Side-chain replacements in a minibinder against a bacterial Smr domain-containing protein

The target is a bacterial Smr domain-containing protein with this sequence: MKGASWESPEISPPSKILNIRKKRFEEAEDMLLNWLDDLDLHEIKKATVIHGKSGGVLREMTKKTLEKDKRVTDIKNHDEKGNASLGAMSFIMNSK

The starting minibinder has this sequence: NEEENEEENEGGLEGYTRAERKFLLWLINFVSAILSMPKITEKDIDRKQKIVLIQGKKYLGNGKPEKLRRAVDYMRRRLERKLASQ

Folding the sequences together gives this model.
Amino acid sequence: MKGASWESPEISPPSKILNIRKKRFEEAEDMLLNWLDDLDLHEIKKATVIHGKSGGVLREMTKKTLEKDKRVTDIKNHDEKGNASLGAMSFIMNSK
Amino acid sequence: NEEENEEENEGGLEGYTRAERKFLLWLINFVSAILSMPKITEKDIDRKQKIVLIQGKKYLGNGKPEKLRRAVDYMRRRLERKLASQ
Repeated sequence: MKGASWESPEISPPSKILNIRKKRFEEAEDMLLNWLDDLDLHEIKKATVIHGKSGGVLREMTKKTLEKDKRVTDIKNHDEKGNASLGAMSFIMNSK
Repeated sequence: NEEENEEENEGGLEGYTRAERKFLLWLINFVSAILSMPKITEKDIDRKQKIVLIQGKKYLGNGKPEKLRRAVDYMRRRLERKLASQ
């Protein structure tokens, strides 16, 4: 029970930044899929995945997952500040 | 450069109404409880959807069909992923 929130129940929206660096493939994929649904539920429009530079496995999984999701547009190799990045992808979440 | 024109659209809905906050909190707890079950079936998902529809109409009324649809989609996506992994 959450006795500490008597006056104002807490809703914890998802972070606009998901870091999947150094996660195993299956865990990273699950994290990403669940996070996308959380973004949609909370109507968050801009978000960034930090997948890392080495190996490319998580980068490719991220790219494919984002491209497959019909809610996602404007995928760019950018970090959360809008700078070009080989270790991150930013995108727009269109909750339709 | 369309970033400046897009910034106002980036804001998300941080200012939920009281009814929206209550429904969202209920929905998150409801889905979390189902995800904690050892197993679910496809019929469980259909039954849970009916519950989400009833509760959503209670909290949101009939004037927010898009938010209700989003809630149902959220529940279905999460539960279908659980079902597929069993």

Every structure described here, and every gain, loss or lack of change in binding, is computed rather than measured.

Would the starting binder, our baseline, hold the target more firmly with K to D at position 67? No, far less firmly, by prediction. K67, on the binder's third helix, forms a salt bridge with target E43, and the variant has no reliable placement on the target. Reversing the charge probably turns attraction into repulsion.

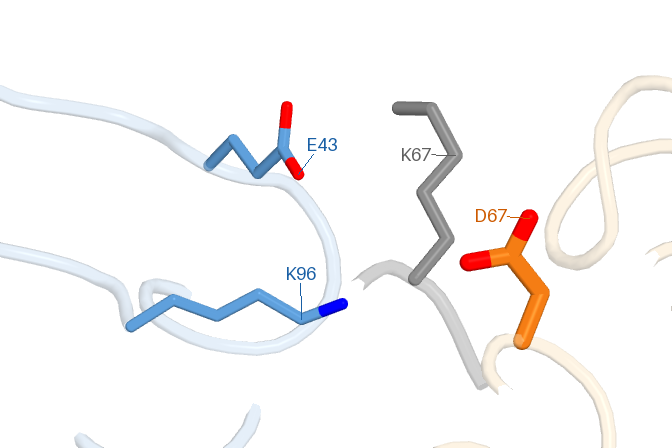
K to D at position 67 is shown near target E43 and K96, with the old side chain gray, the new one orange and target residues blue. Only one of the repeated predictions is pictured each time, with dashes for its possible hydrogen bonds; the description keeps to bonds found in a majority of the models.

Are E to R at position 10 and Y to S at position 74 together a gain or a loss? Seemingly a large loss in predicted binding. Binder E10, in a loop, only grazes target K16, whereas Y74 on the third helix lies against target D37 and L41 and hydrogen-bonds to D38. No clear complex emerges afterward. Losing the aromatic ring is the likelier cause, though the replacements are not tested separately.

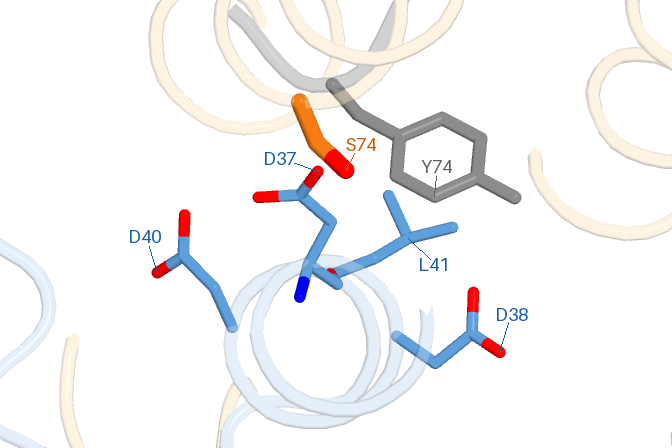
Y to S at position 74 is overlaid on the earlier pose, with target D37, D38, D40 and L41.

What is the expected outcome of R to P at position 78? Probably greatly diminished binding. From the third helix, R78 rests against target N34 and D37, hydrogen-bonds to N34 and forms a salt bridge with D38. The variant cannot be placed with confidence. Proline offers neither charge nor a hydrogen-bond donor, and may also distort the helix.

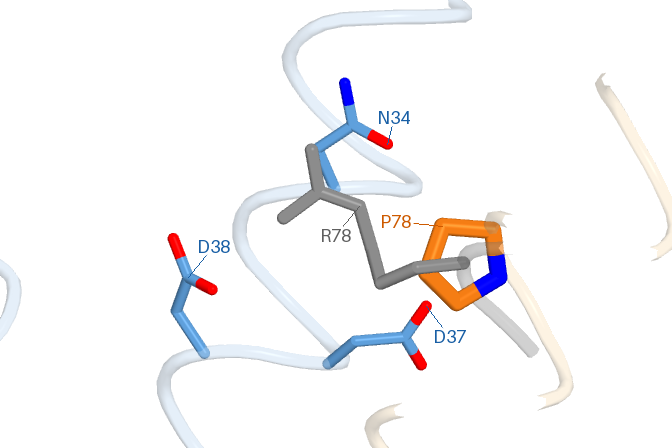
R to P at position 78 is overlaid on the earlier pose, with target N34, D37 and D38.

Is binding gained or reduced with R to Q at position 78? Reduced, in the prediction. Glutamine suits a helix and can donate hydrogen bonds, but cannot replace the salt bridge to target D38, and the binder's placement is again uncertain. This suggests that arginine supplies more than helix stability.

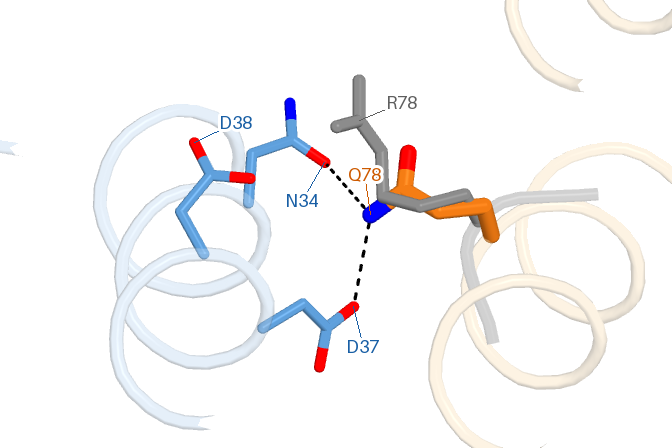
R to Q at position 78 is shown with target N34, D37 and D38.

Would E to H at position 66 with Y to R at position 74 give a firmer hold? No, the modelled hold is much weaker. Both sit on the third helix, but E66 has no steady target contact, so suspicion falls on losing Y74. Arginine might seem suited to the acidic target D37 and D38, yet no dependable pose results. It may be a poor substitute for a flat ring against target L41.

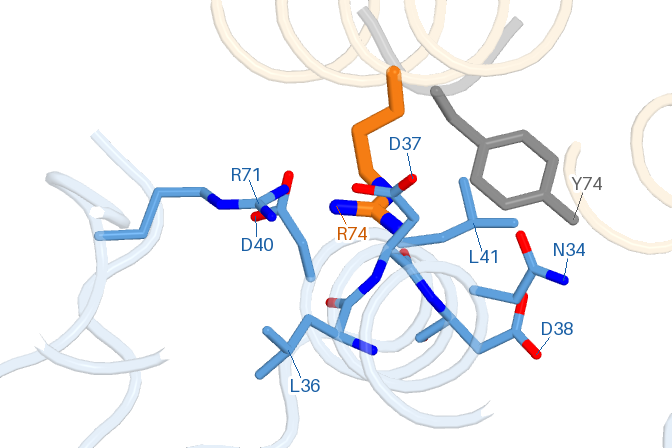
Y to R at position 74 is overlaid on the earlier pose, with target residues including D37, D38, D40 and L41.

Is Y to M at position 74 with R to N at position 78 a gain or a loss? Seemingly a heavy loss, as computed. Methionine is hydrophobic but has no ring or hydroxyl, and asparagine is short and neutral. Together they remove both groups that bonded to target D38, which may explain why the variant finds no settled position.

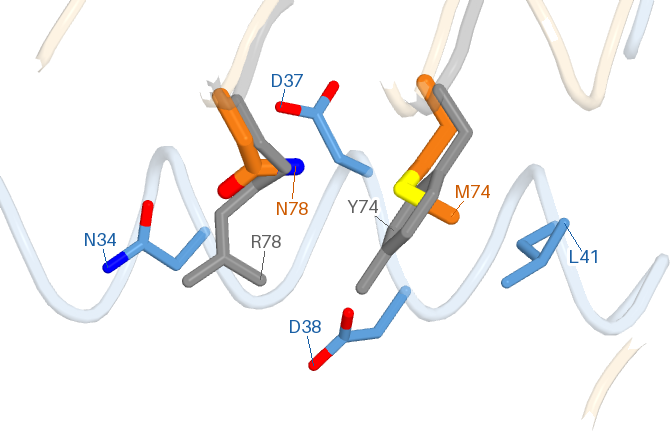
Y to M at position 74 and R to N at position 78 are overlaid on the earlier pose, with target N34, D37, D38 and L41.

What should we expect from R to H at position 77? Probably diminished binding. R77, on the third helix, touches target D37 and lies against target R71 despite their like charges. Histidine eases that repulsion and hydrogen-bonds to D37, but the binder shifts. Binder Y16 gains a hydrogen bond to target H42, while binder Y74 and R78 lose their bonds to target D38, and binder D73 comes near the similarly charged target D40. These wider costs appear to outweigh the local benefit.

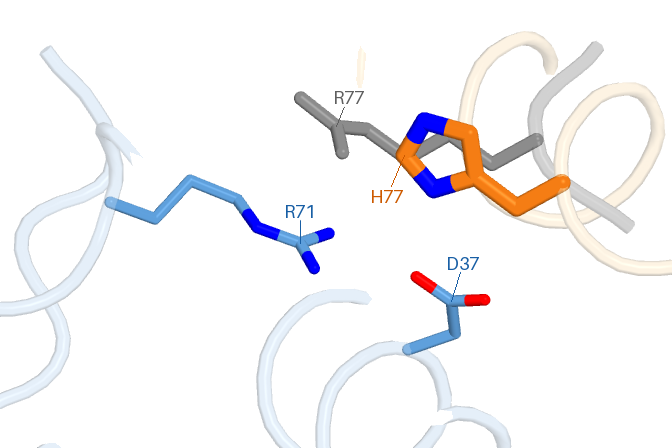
R to H at position 77 is shown with target D37 and R71.

Is binding gained or reduced with E to S at position 6 and R to H at position 70? Sharply reduced, by prediction. Binder E6, in a loop, has no lasting target contact. R70, on the third helix, lies against target D40, L41 and E43, forms salt bridges with both acids and hydrogen-bonds to the backbone of target S95. The variant has no well-defined pose, plausibly because a shorter, mostly neutral histidine cannot span those acids.

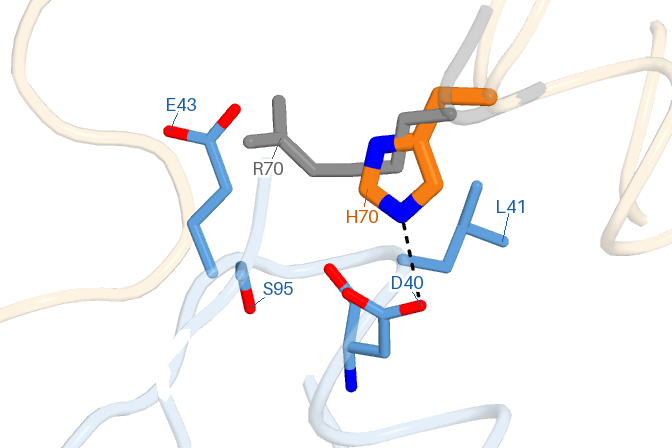
R to H at position 70 is shown with target D40, L41, E43 and S95.

Would R to D at position 70 with R to K at position 78 tighten the hold? No, it is predicted to loosen greatly, leaving no reliable pose. Aspartate puts a negative charge where arginine paired with target D40 and E43. Lysine keeps the charge at 78 but has less hydrogen-bonding capacity. The charge reversal looks more damaging, though this trial cannot divide the blame.

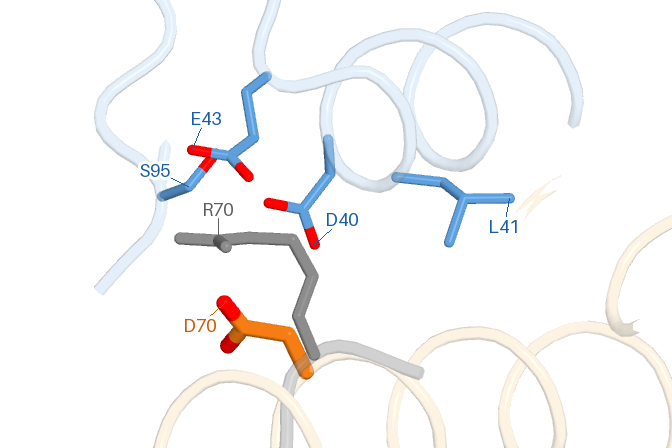
R to D at position 70 is overlaid on the earlier pose, with target D40, L41, E43 and S95.

Is Y to N at position 74 with R to K at position 81 a gain or a loss? Seemingly a large computed loss. R81, late in the third helix, touches target L33, hydrogen-bonds to N34 and forms a salt bridge with D37. Lysine may not reproduce that network, and asparagine cannot cover target L41 as tyrosine does. Either could account for the uncertain placement that follows.

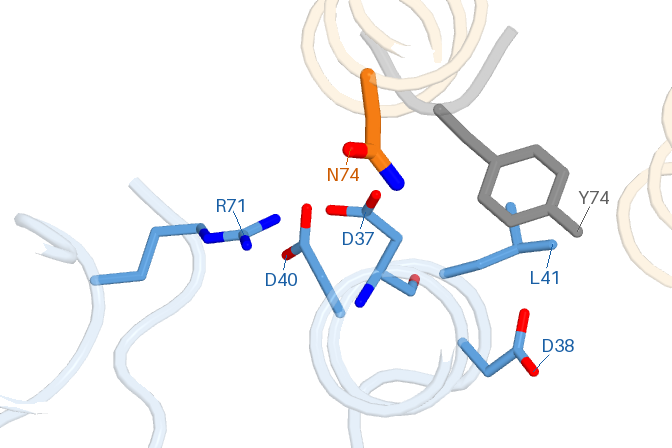
Y to N at position 74 is overlaid on the earlier pose, with target D37, D38, D40, L41 and R71.

What is the expected outcome of R to V at position 81? Probably much weaker binding, with no convincing complex. Valine is short and nonpolar, so it cannot take over the bonds to target N34 and D37. Its branched shape is also less comfortable in a helix.

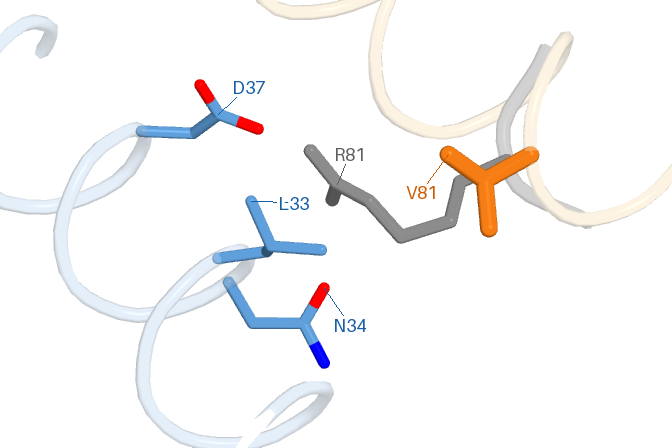
R to V at position 81 is overlaid on the earlier pose, with target L33, N34 and D37.

Is binding gained or reduced with L to K at position 27 and A to P at position 71? Greatly reduced, as modelled. L27 on the first helix presses against target L41, which A71 on the third helix just brushes. Lysine brings charge to a hydrophobic contact and proline can disrupt a helix, so either might explain the lack of a trustworthy pose.

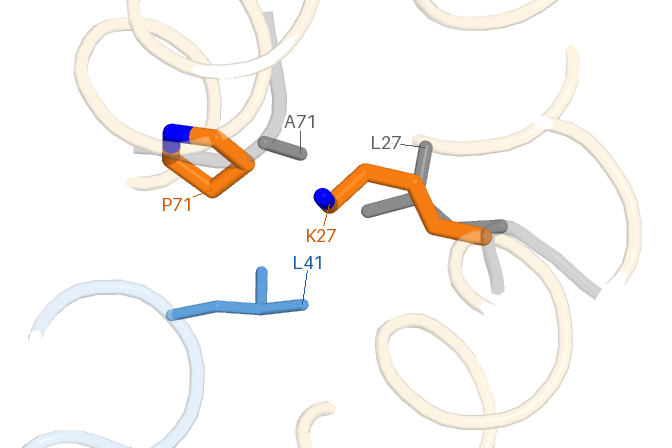
L to K at position 27 and A to P at position 71 are overlaid on the earlier pose, with target L41.

Would R to N at position 78 alone give a firmer hold? No, a far weaker one is predicted, and the binder's position is unresolved. Like glutamine, asparagine lacks the charge to pair with target D38. It is also shorter and less suited to a helix, which may be why it fares worse.

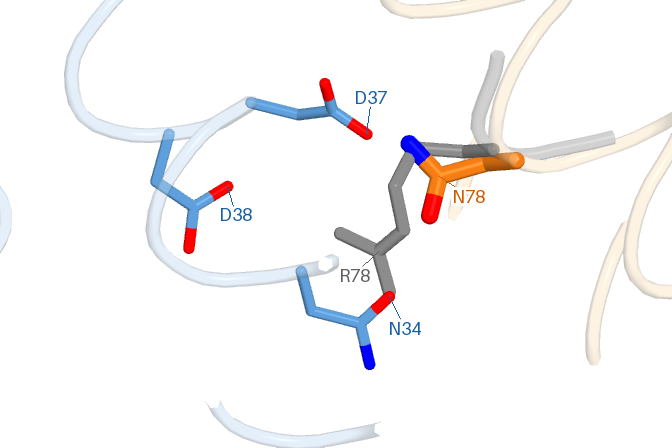
R to N at position 78 is overlaid on the earlier pose, with target N34, D37 and D38.

Is L to Y at position 13 a gain or a loss? Seemingly a gain in predicted binding. L13, in a binder loop, hardly reaches target H42. Tyrosine settles against target I11, P13 and H42 and hydrogen-bonds to H42. The larger ring with its polar tip apparently more than offsets the loss of the bond between binder R70 and the backbone of target S95. This variant replaces the starting design as the baseline.

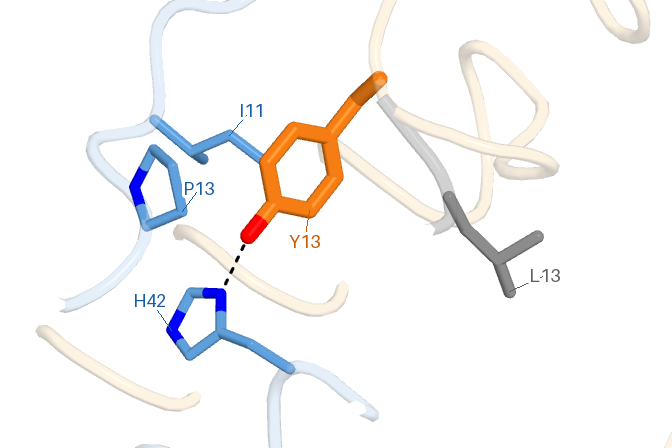
L to Y at position 13 is shown with target I11, P13 and H42, the old binder overlaid on the new pose.

What should we expect from Y to F at position 16? Probably improved binding. In the binder loop, Y16 touches and hydrogen-bonds to target E43. Phenylalanine gives up that bond but lies against both target H42 and E43. Ring contact seems to matter more here than the hydroxyl, whose bond must compete with water. F16 joins Y13 in the baseline.

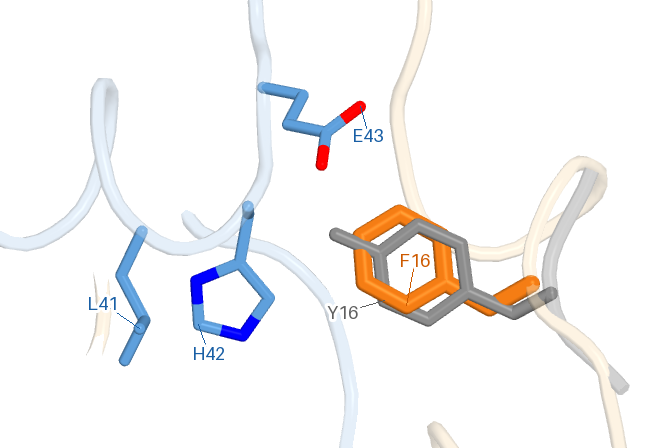
Y to F at position 16 is shown with target L41, H42 and E43.

Is binding gained or reduced with R to D at position 18? Reduced, by prediction. R18 on the first helix forms a salt bridge with target E7, whereas aspartate finds no steady partner. Losing that attraction is the likely cost, and the baseline keeps its arginine.

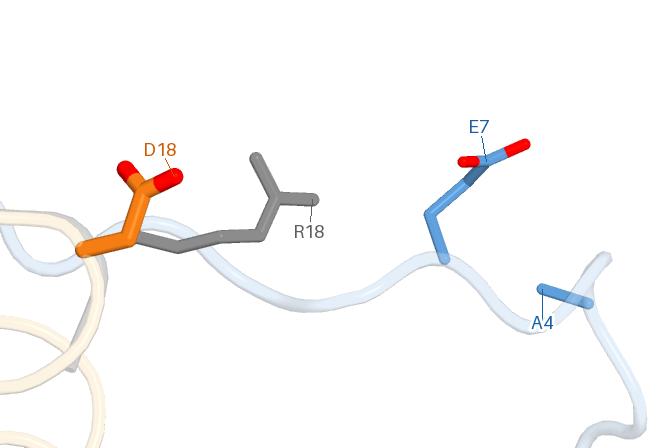
R to D at position 18 is shown with target A4 and E7.

Would R to N at position 81 strengthen the hold? No, the computed hold is far weaker, with no dependable placement. Asparagine is polar, yet like valine it lacks arginine's length and charge. Polarity alone seems insufficient to engage target L33, N34 and D37.

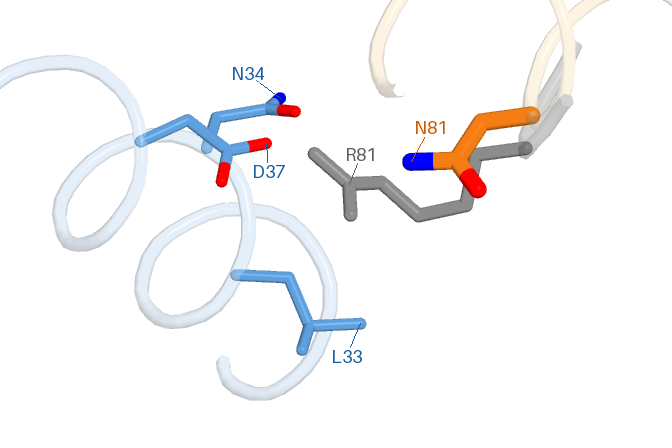
R to N at position 81 is shown with target L33, N34 and D37.

Is K to A at position 22 with L to A at position 25 a gain or a loss? Seemingly a gain, as modelled. Both lie on the first helix. Position 22 has no steady target contact before or after, while A25 keeps leucine's contacts with target P9 and I11. Binder Y13 now also touches target S12, and binder L24 reaches target H42. A smaller side chain may allow a closer fit, and alanine favors helices, but neither replacement can be credited alone. Both enter the baseline.

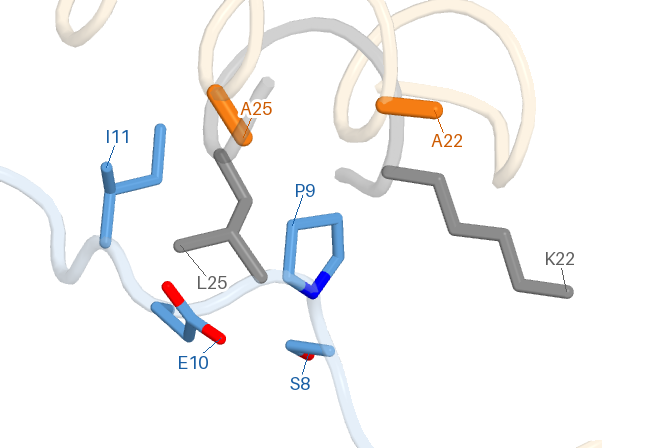
K to A at position 22 and L to A at position 25 are shown with target S8, P9, E10 and I11.

What is the expected outcome of E to D at position 2? Probably unchanged binding. E2, in a binder loop, only skims target E7, and the shorter aspartate makes no lasting contact. Binder R70 gains a hydrogen bond to target S95 while binder Y13 loses one to the backbone of target I11, changes that may cancel. The replacement is not carried forward.

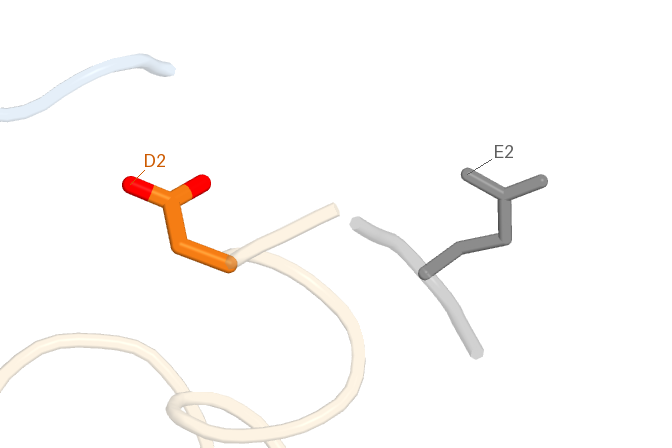
E to D at position 2 is shown with the old binder overlaid on the new pose and no target residue near enough to draw.

The best design therefore carries L to Y at position 13, Y to F at position 16, K to A at position 22 and L to A at position 25. It is predicted to bind far better than the start, through a confidently modelled interface.

Its sequence is: NEEENEEENEGGYEGFTRAERAFLAWLINFVSAILSMPKITEKDIDRKQKIVLIQGKKYLGNGKPEKLRRAVDYMRRRLERKLASQ

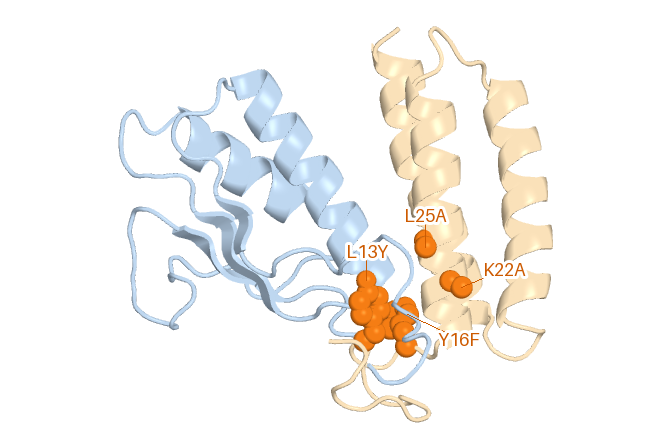
The final complex is shown with the target pale blue, the binder pale orange and side chains that differ from the start as orange spheres.

Against this target, the predictions favor long, positively charged side chains facing the acid-rich stretch from target N34 to E43. Binder K67 pairs with target E43, binder R70 with target D40, and binder R78 and R81 engage target N34 and D37. Single replacements support keeping binder K67, R77, R78 and R81, along with R18 on the first helix. The case for R70 and for the aromatic Y74 rests on their contacts and on paired replacements.

The predictions also favor hydrophobic cover for target L41, supplied by binder L24, L27, I28 and Y74, and aromatic rings at binder positions 13 and 16 beside target H42. A small alanine at 25 is enough against target P9 and I11, at least alongside alanine at 22. They disfavor acidic side chains opposite the target's acids, shorter neutral substitutes for the interface arginines and proline in the third helix, and probably also a charge at position 27 or the loss of the ring at 74.